Design review of a minibinder against an OsmC family protein

The starting design is a 94-residue minibinder that sits on its target, an OsmC family protein from Gammaproteobacteria, mainly through its first strand and a long helix.

Target sequence: MSIKVKWGGGCRFNVTTAGGFSFNVDSTGTQAPCPTEVLLSALGSCSATDVVLMLQEQGFQVESLENSITFVLTDSEPRLYQSANLHFVAEGSGFTSDDVLSAA

Starting design: GHRRHLEMDRNIIYRMENGREVIRVRVRSLNTGIVVVARAVIDDRGRISVRIVEAPEPRSARDRRLIRQFKRLARRAAQLFGQAQVIQREAAAQ

Structure prediction before any mutation:
């Protein structure tokens, strides 16, 4: 599988994923998300998927979910991820038993 | 079905511990107060090993299933954040 990253001038790039979907990245963050935020967004999306699947496994019907991500970079180069917090709020209904955490 | 609300935090901290790069992930359920902590160590080749370093004793079959799920979430986040850190370091070094 392959991903294509095409330079679009300046610090801008168009990414085409292996599935044929595309999005823009801008290393300055002024016209599209920067790589640092894109990477965290991917982490957040994977983490949210894990939570959705866990809830569905327990019989929970997810109606809404939001994952709010905050992060801090180190003060000096290299600017590494010093910390992050992923705050999840989900709303929905349980319907297989009186306990959402009971196995279906 | 009854309307339900789930709220949880995953707090991720990178630090040096005894000369090693470490990611600590604390998963906390705001609904139940259950806390699980995973610790990832990044070696000099960028490989990541993860273990659970804190988890409560289950008091019921329900608690056991929830704690197991939180352990999975903690390990997964520690692995993902560790991989992101390796990528970020290598990108910055170029």
């Amino acid at each position: 599988m392959s991903i294509k990253v095409k330079w679009g001038g300046g610090c801008r790039f168009n990414v085409t994923t292996a599935g044929g979907f595309s999005f823009n990245v801008d290393s300055t963050g002024t016209q599209a998300p920067c790589p640092t935020e894109v990477l965290l967004s991917a982490l957040g999306s994977c983490s949210a998927t894990d939570v959705v699947l866990m809830l569905q496994e327990q019989g929970f019907q997810v109606e809404s979910l939001e994952n709010s991500i905050t992060f801090v970079l180190t003060d000096s180069e290299p600017r590494l991820y010093q910390s992050a917090n992923l705050h999840f709020v989900a709303e929905g209904s349980g319907f297989t038993s009186d306990d959402v955490l009971s196995a279906a | 079905g009854h309307r339900r609300h789930l709220e949880m935090d995953r707090n991720i901290i990178y630090r040096m511990e005894n000369g090693r790069e470490v990611i600590r992930v604390r998963v906390r359920s705001l609904n139940t107060g259950i806390v699980v902590v995973a610790r990832a160590v990044i070696d000099d080749r960028g490989r990541i090993s993860v273990r659970i370093v804190e988890a409560p004793e289950p008091r019921s079959a329900r608690d056991r299933r929830l704690i197991r799920q939180f352990k999975r979430l903690a390990r997964r986040a520690a692995q993902l954040f560790g991989q992101a850190q390796v990528i970020q370091r290598e990108a910055a070094a170029q």

The binder strand, from Arg4 to Tyr14, pairs through backbone hydrogen bonds with the target strand spanning Gln82 to Gly92. The binder helix lies along the target's helical face from Glu57 to Thr36 and reaches the target loop at Pro78 to Tyr81. All structures and effects on binding described here come from computation, not experiment. Each step mutates the reference, meaning the best design so far, and only improvements are carried forward.

Judged against the starting design, the G1A variant's predicted hold on the target is neither firmer nor looser. Binder Gly1 only grazes target Gly94 and Phe95, and alanine finds no lasting partner, so little seems to depend on this terminus.

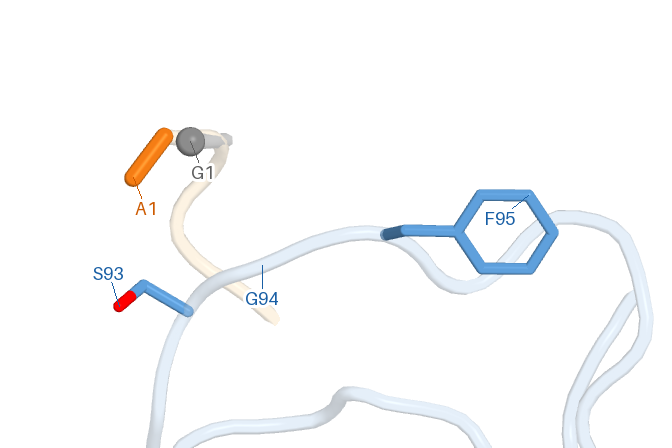
G1A near target Ser93, Gly94 and Phe95, with the old side chain gray, the new one orange and target residues blue. These views use one predicted model apiece and draw its polar contacts as dashes; the text goes by what most predictions agree on, which may be fewer bonds.

Per the model, Y14F+Q79R+Q85N probably does not alter affinity. Binder Phe14 keeps the backbone pairing with target Gln82, and Asn85 keeps the glutamine's hydrogen bond to the backbone of target Tyr81. Binder position 79 stays off the interface. These conservative replacements appear to do much the same work as the originals.

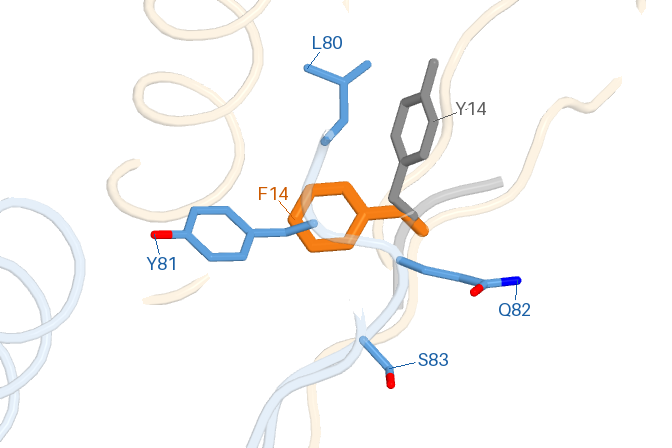
Y14F beside target Leu80, Tyr81, Gln82 and Ser83.

Engineered into the reference, S49E is predicted to preserve binding. Neither serine nor glutamate at this site on the binder's fourth strand engages the target.

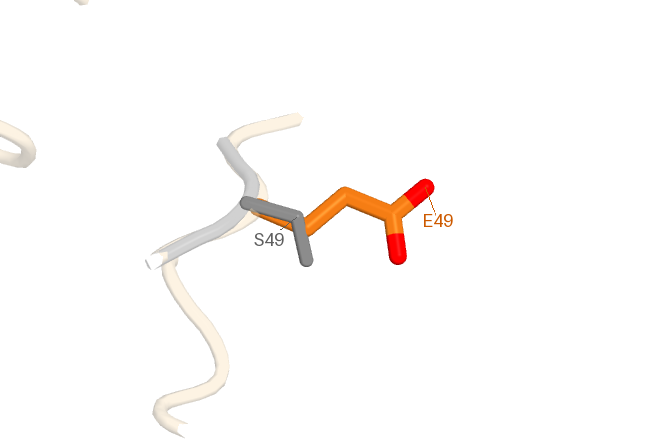
S49E, with no target residue close enough to draw.

The takeaway for Q88M is that predicted binding improves, and this variant becomes the reference. Late in the binder helix, Gln88 hydrogen-bonds to target Thr36 and the backbone of Arg79. Methionine gives up those bonds and rests against target Thr36, Leu39 and Tyr81. In this background, nonpolar packing may more than repay the lost polar contacts.

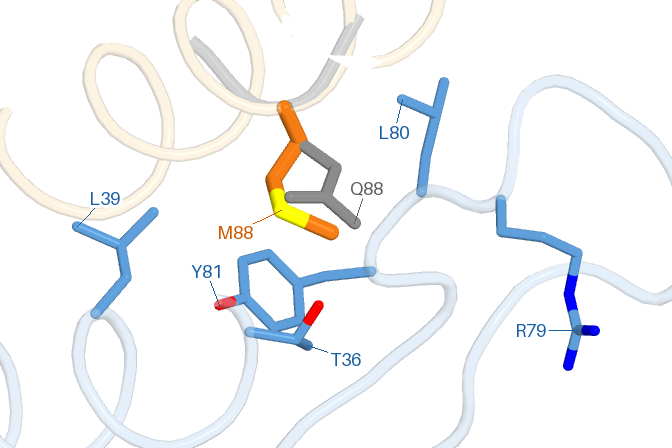
Q88M among target Thr36, Leu39, Arg79, Leu80 and Tyr81.

For R4L+A84W+M88D, computed binding is far lower. Binder Leu4 adds contact with target Leu55 and pairs with target Ala90 instead of Gly92, while Trp84 reaches target Tyr81 as well as Leu39. Binder Asp88 loses the methionine's packing and merely brushes target Leu80. A short, charged side chain plausibly suits that largely nonpolar patch poorly, but the altered pairing or the bulky tryptophan could also be responsible.

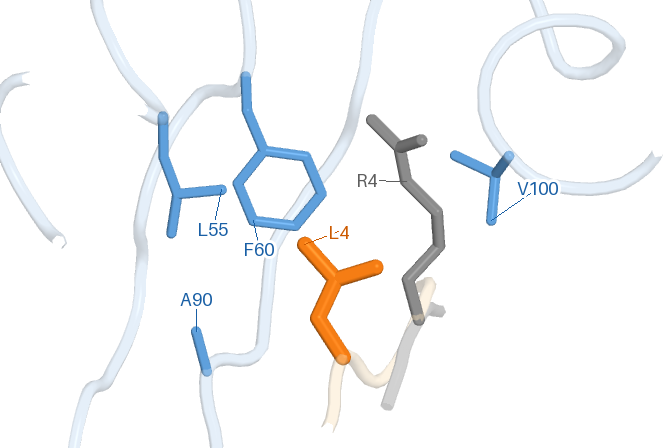
R4L near target Leu55, Phe60, Ala90 and Val100, with the old binder laid onto the new pose.

With A92T, the complex is expected to form as readily as before. Near the end of the binder helix, alanine touches target Pro78 and threonine does not, suggesting that this peripheral contact is dispensable.

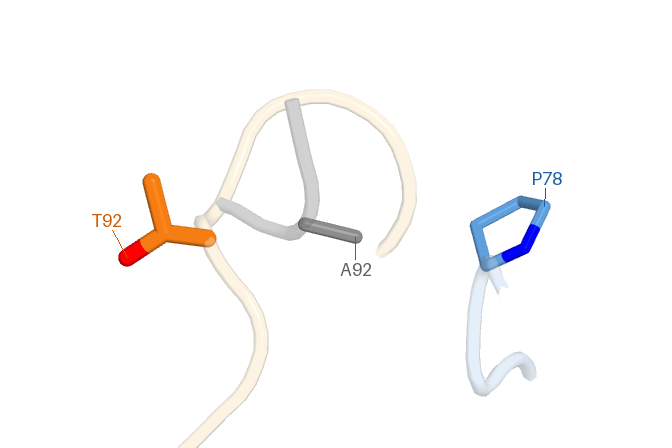
A92T beside target Pro78.

Against the reference, the modelled hold of H2R+Q69V is unchanged. Binder position 2 only skims the target with either residue. On the binder helix, Val69 gives up the glutamine's hydrogen bonds to target Glu57 and Gln58 but still meets Met54. Those bonds may add little, as is common where water competes for them.

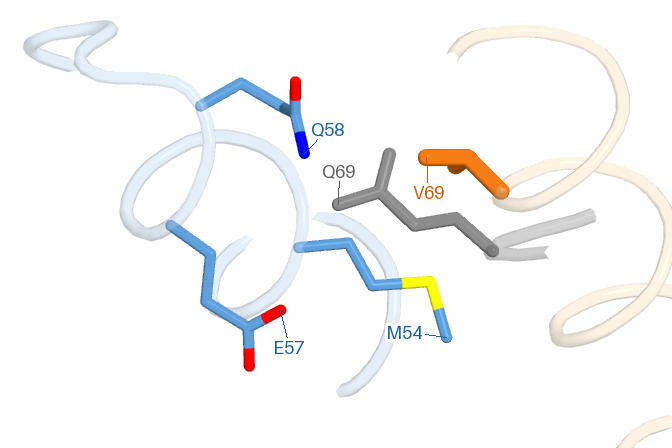
Q69V facing target Met54, Glu57 and Gln58.

According to the model, Y14E probably lowers affinity sharply. Binder Tyr14 lies against target Leu80 and Gln82 at one end of the paired strand. The variant cannot be placed reliably on the target, so its contacts are unknown. Since phenylalanine is tolerated here, the likely problem is exchanging an aromatic ring for a negative charge.

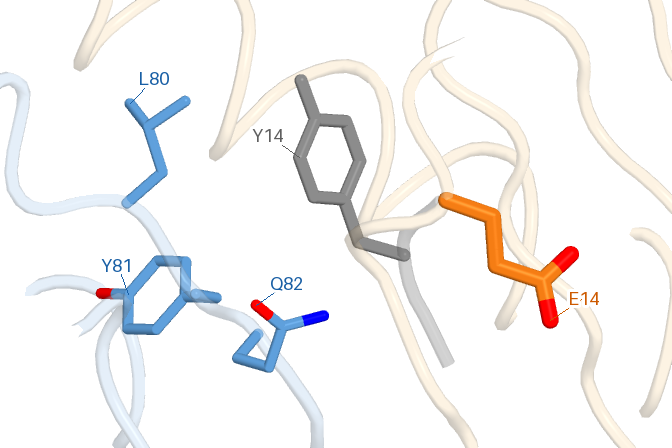
Y14E near target Leu80, Tyr81 and Gln82, with the variant laid onto the earlier design's pose.

Built into the reference, R62P+R72A+I87V preserves predicted binding. The binder helix loses the salt bridges from Arg62 to target Asp98 and from Arg72 to target Glu57, while Val87 keeps the isoleucine's contact with target Leu39. Neither bridge appears essential.

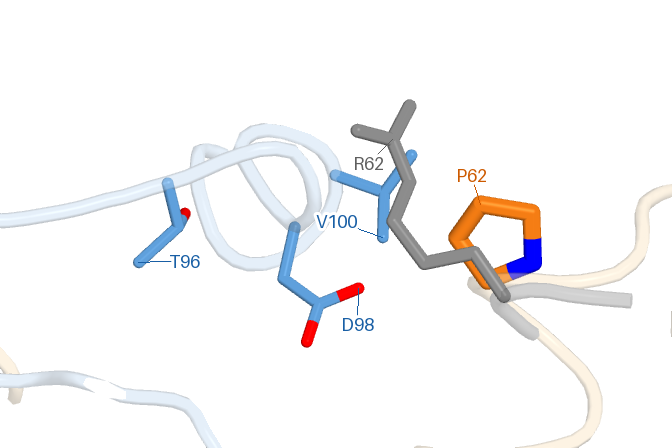
R62P near target Thr96, Asp98 and Val100.

The result for H2P+R10I is that predicted binding improves greatly, and both mutations enter the reference. Binder Pro2, like the histidine, hardly meets the target. In the binder strand, Ile10 retains the pairing with target Leu86 and the contact with Phe88, but drops the arginine's contacts with target Ser47. Neighboring binder Asn11 gains a hydrogen bond to target Asn85. Removing a charge from nonpolar surroundings may be the benefit, though neither mutation is tested alone.

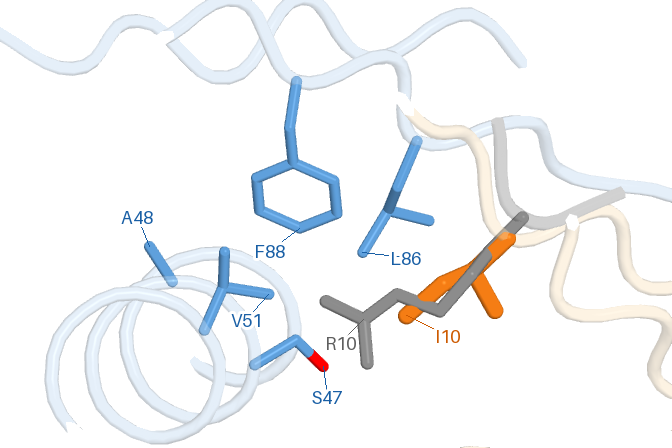
R10I among target Ser47, Ala48, Val51, Leu86 and Phe88.

For I10S+D63M, modelled binding is steady. Binder Ser10 keeps the backbone pairing but loses contact with target Phe88, while Met63 on the helix reaches target Leu101, where the aspartate had no partner. Either the changes offset each other, or isoleucine's packing matters less than the absence of arginine.

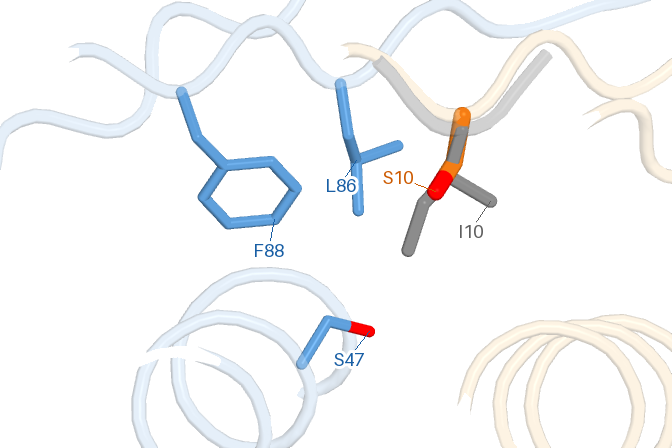
I10S beside target Ser47, Leu86 and Phe88.

With I10M+R72F+A84L, the complex is predicted to form just as readily. Binder Met10 leans on target Leu86 instead of Phe88, and Phe72 trades the salt bridge for contact with target Asp50. Binder Leu84 extends beyond target Leu39 to Leu40, Leu43 and Tyr81, but binder Met88 loses its own contact with target Leu39. The packing may simply be redistributed.

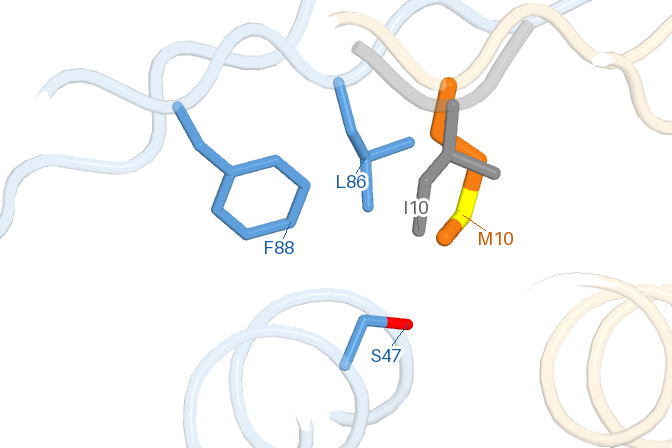
I10M beside target Ser47, Leu86 and Phe88.

Compared with the reference, the M88R variant's computed hold is no firmer and no looser. Arginine loses target Leu39 but still lies along target Leu80 and Tyr81, and it hydrogen-bonds to Thr36 and the backbone of Arg79. Its long stem and polar tip seem to suit this mixed site as well as methionine does.

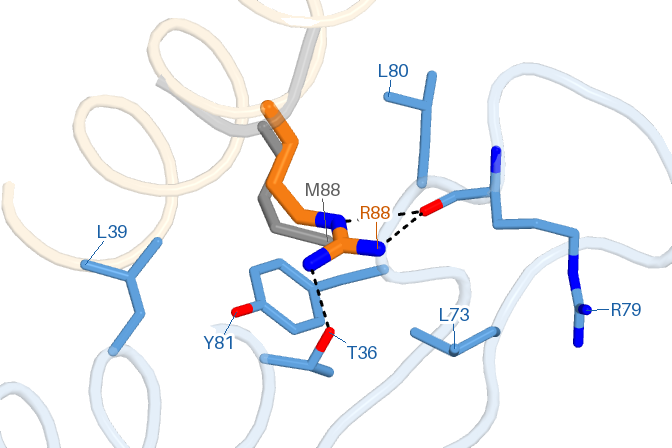
M88R among target Thr36, Leu39, Leu73, Arg79, Leu80 and Tyr81.

The model suggests that R59Q probably leaves affinity unchanged. This binder loop position makes no sustained contact with the target before or after the mutation.

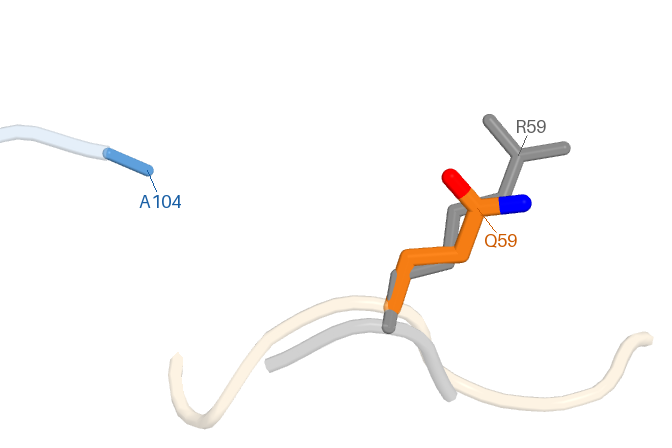
R59Q near target Ala104.

Introduced into the reference, H5R+M88Q is expected to preserve binding. In the binder strand, Arg5 settles against target Val89, which the histidine only grazes. Binder Gln88 recovers its original hydrogen bonds and loses target Leu39. Methionine's earlier advantage may depend on the background or be offset here by Arg5; the contacts do not settle which.

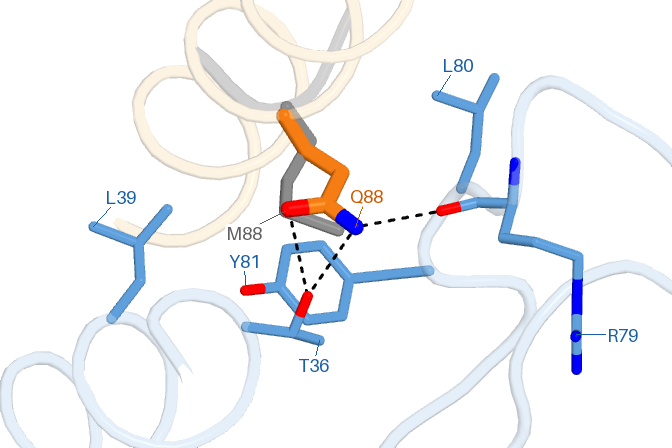
M88Q among target Thr36, Leu39, Arg79, Leu80 and Tyr81.

The takeaway for Q69Y+A84T+Q85M is that predicted binding deteriorates. On the binder helix, Tyr69 spreads over target Met54, Glu57 and Gln58 but loses the hydrogen bond to Gln58, and Thr84 stays on target Leu39. Binder Met85 cannot make the glutamine's hydrogen bond to the backbone of target Tyr81, and binder Tyr14 slips off target Leu80. Disturbance at that target loop is a plausible cause, though this step does not isolate it.

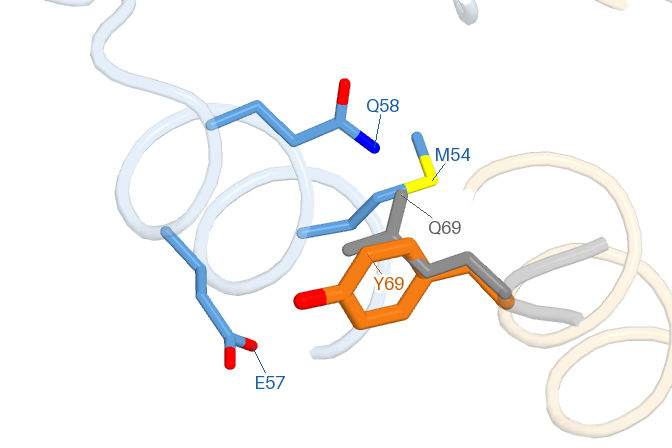
Q69Y facing target Met54, Glu57 and Gln58.

For E7Q+R76M+Q85M, predicted binding is much lower. Binder Gln7 keeps the strand's hydrogen bond to target His87. On the helix, Met76 touches target Ser47 and Asp50 but forfeits the arginine's salt bridge to Asp50. Binder Met85 again lacks the bond to target Tyr81, and binder Tyr14 loses its packing against target Leu80 and Gln82. The recurrence casts suspicion on Q85M, and the missing salt bridge may deepen the loss.

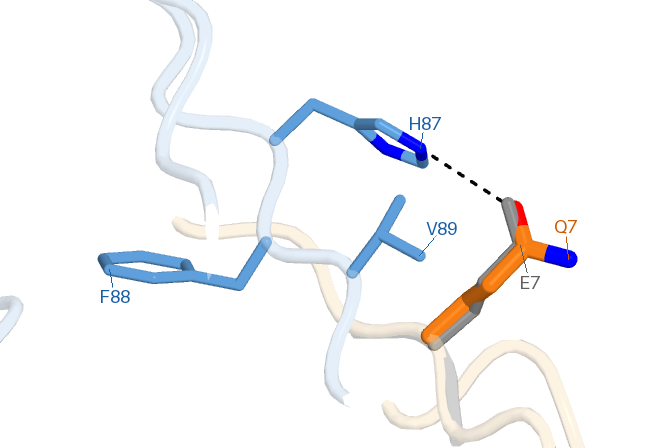
E7Q beside target His87, Phe88 and Val89.

With L6M+R65L+M88R, the complex is predicted to form more readily, and the variant becomes the reference. Binder Met6 keeps its strand pairing and extends its packing from target Phe60 to Leu55 and Ala90. On the helix, Leu65 meets target Leu101, whereas the arginine only brushes target Gln58. Binder Arg88 again bonds to target Thr36 and the backbone of Arg79. Because M88R alone is neutral, the added nonpolar contact at position 6, position 65 or both is the likelier source of the gain.

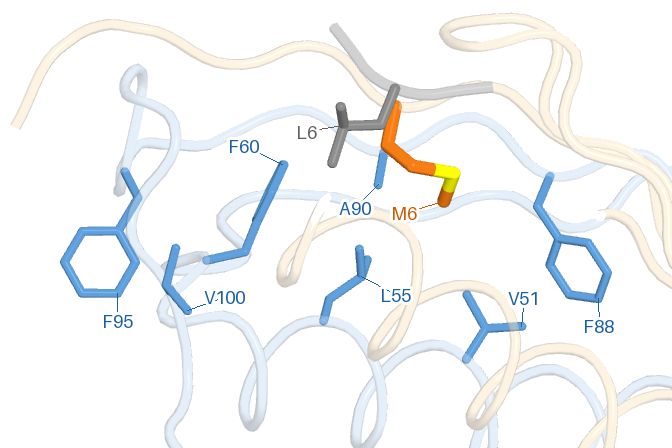
L6M among target Val51, Leu55, Phe60, Phe88, Ala90, Phe95 and Val100.

This variant is the best design overall. It carries H2P+L6M+R10I+R65L+Q88R and is predicted to bind far better than the starting design, with a confidently modelled interface.

Final design: GPRRHMEMDINIIYRMENGREVIRVRVRSLNTGIVVVARAVIDDRGRISVRIVEAPEPRSARDRLLIRQFKRLARRAAQLFGQAQVIRREAAAQ

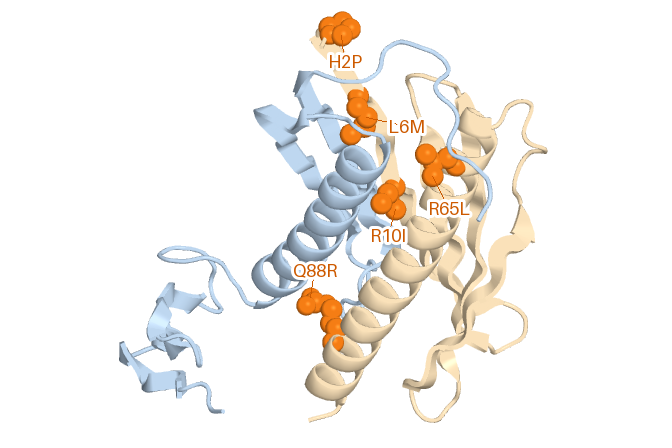
The whole final complex, with the target pale blue, the binder pale orange and side chains that differ from the start as orange spheres.

The predictions favor a binder that pairs a strand with target Gln82 to Gly92 and lays a helix across the neighboring face. On the binder strand, they favor an aromatic residue at 14, an uncharged one at 10 and a nonpolar one such as methionine at 6. On the binder helix, they favor an amide at 85 that can bond to the backbone of target Tyr81, arginine at 76 opposite target Asp50, and a long side chain such as methionine or arginine at 88. Proline at 2 and leucine at 65 accompany predicted gains. Binder Phe70, Leu73, Leu80 and Phe81 supply nonpolar contact but are never varied.

The clearest thing to avoid is glutamate at binder position 14. Aspartate at 88, methionine at 85, loss of Arg76 and a return to arginine at 10 are also suspect, although that evidence comes from combined mutations. Binder positions 1, 49, 59 and 92, and the salt bridges from 62 and 72, accept the changes tried with little effect on predicted binding.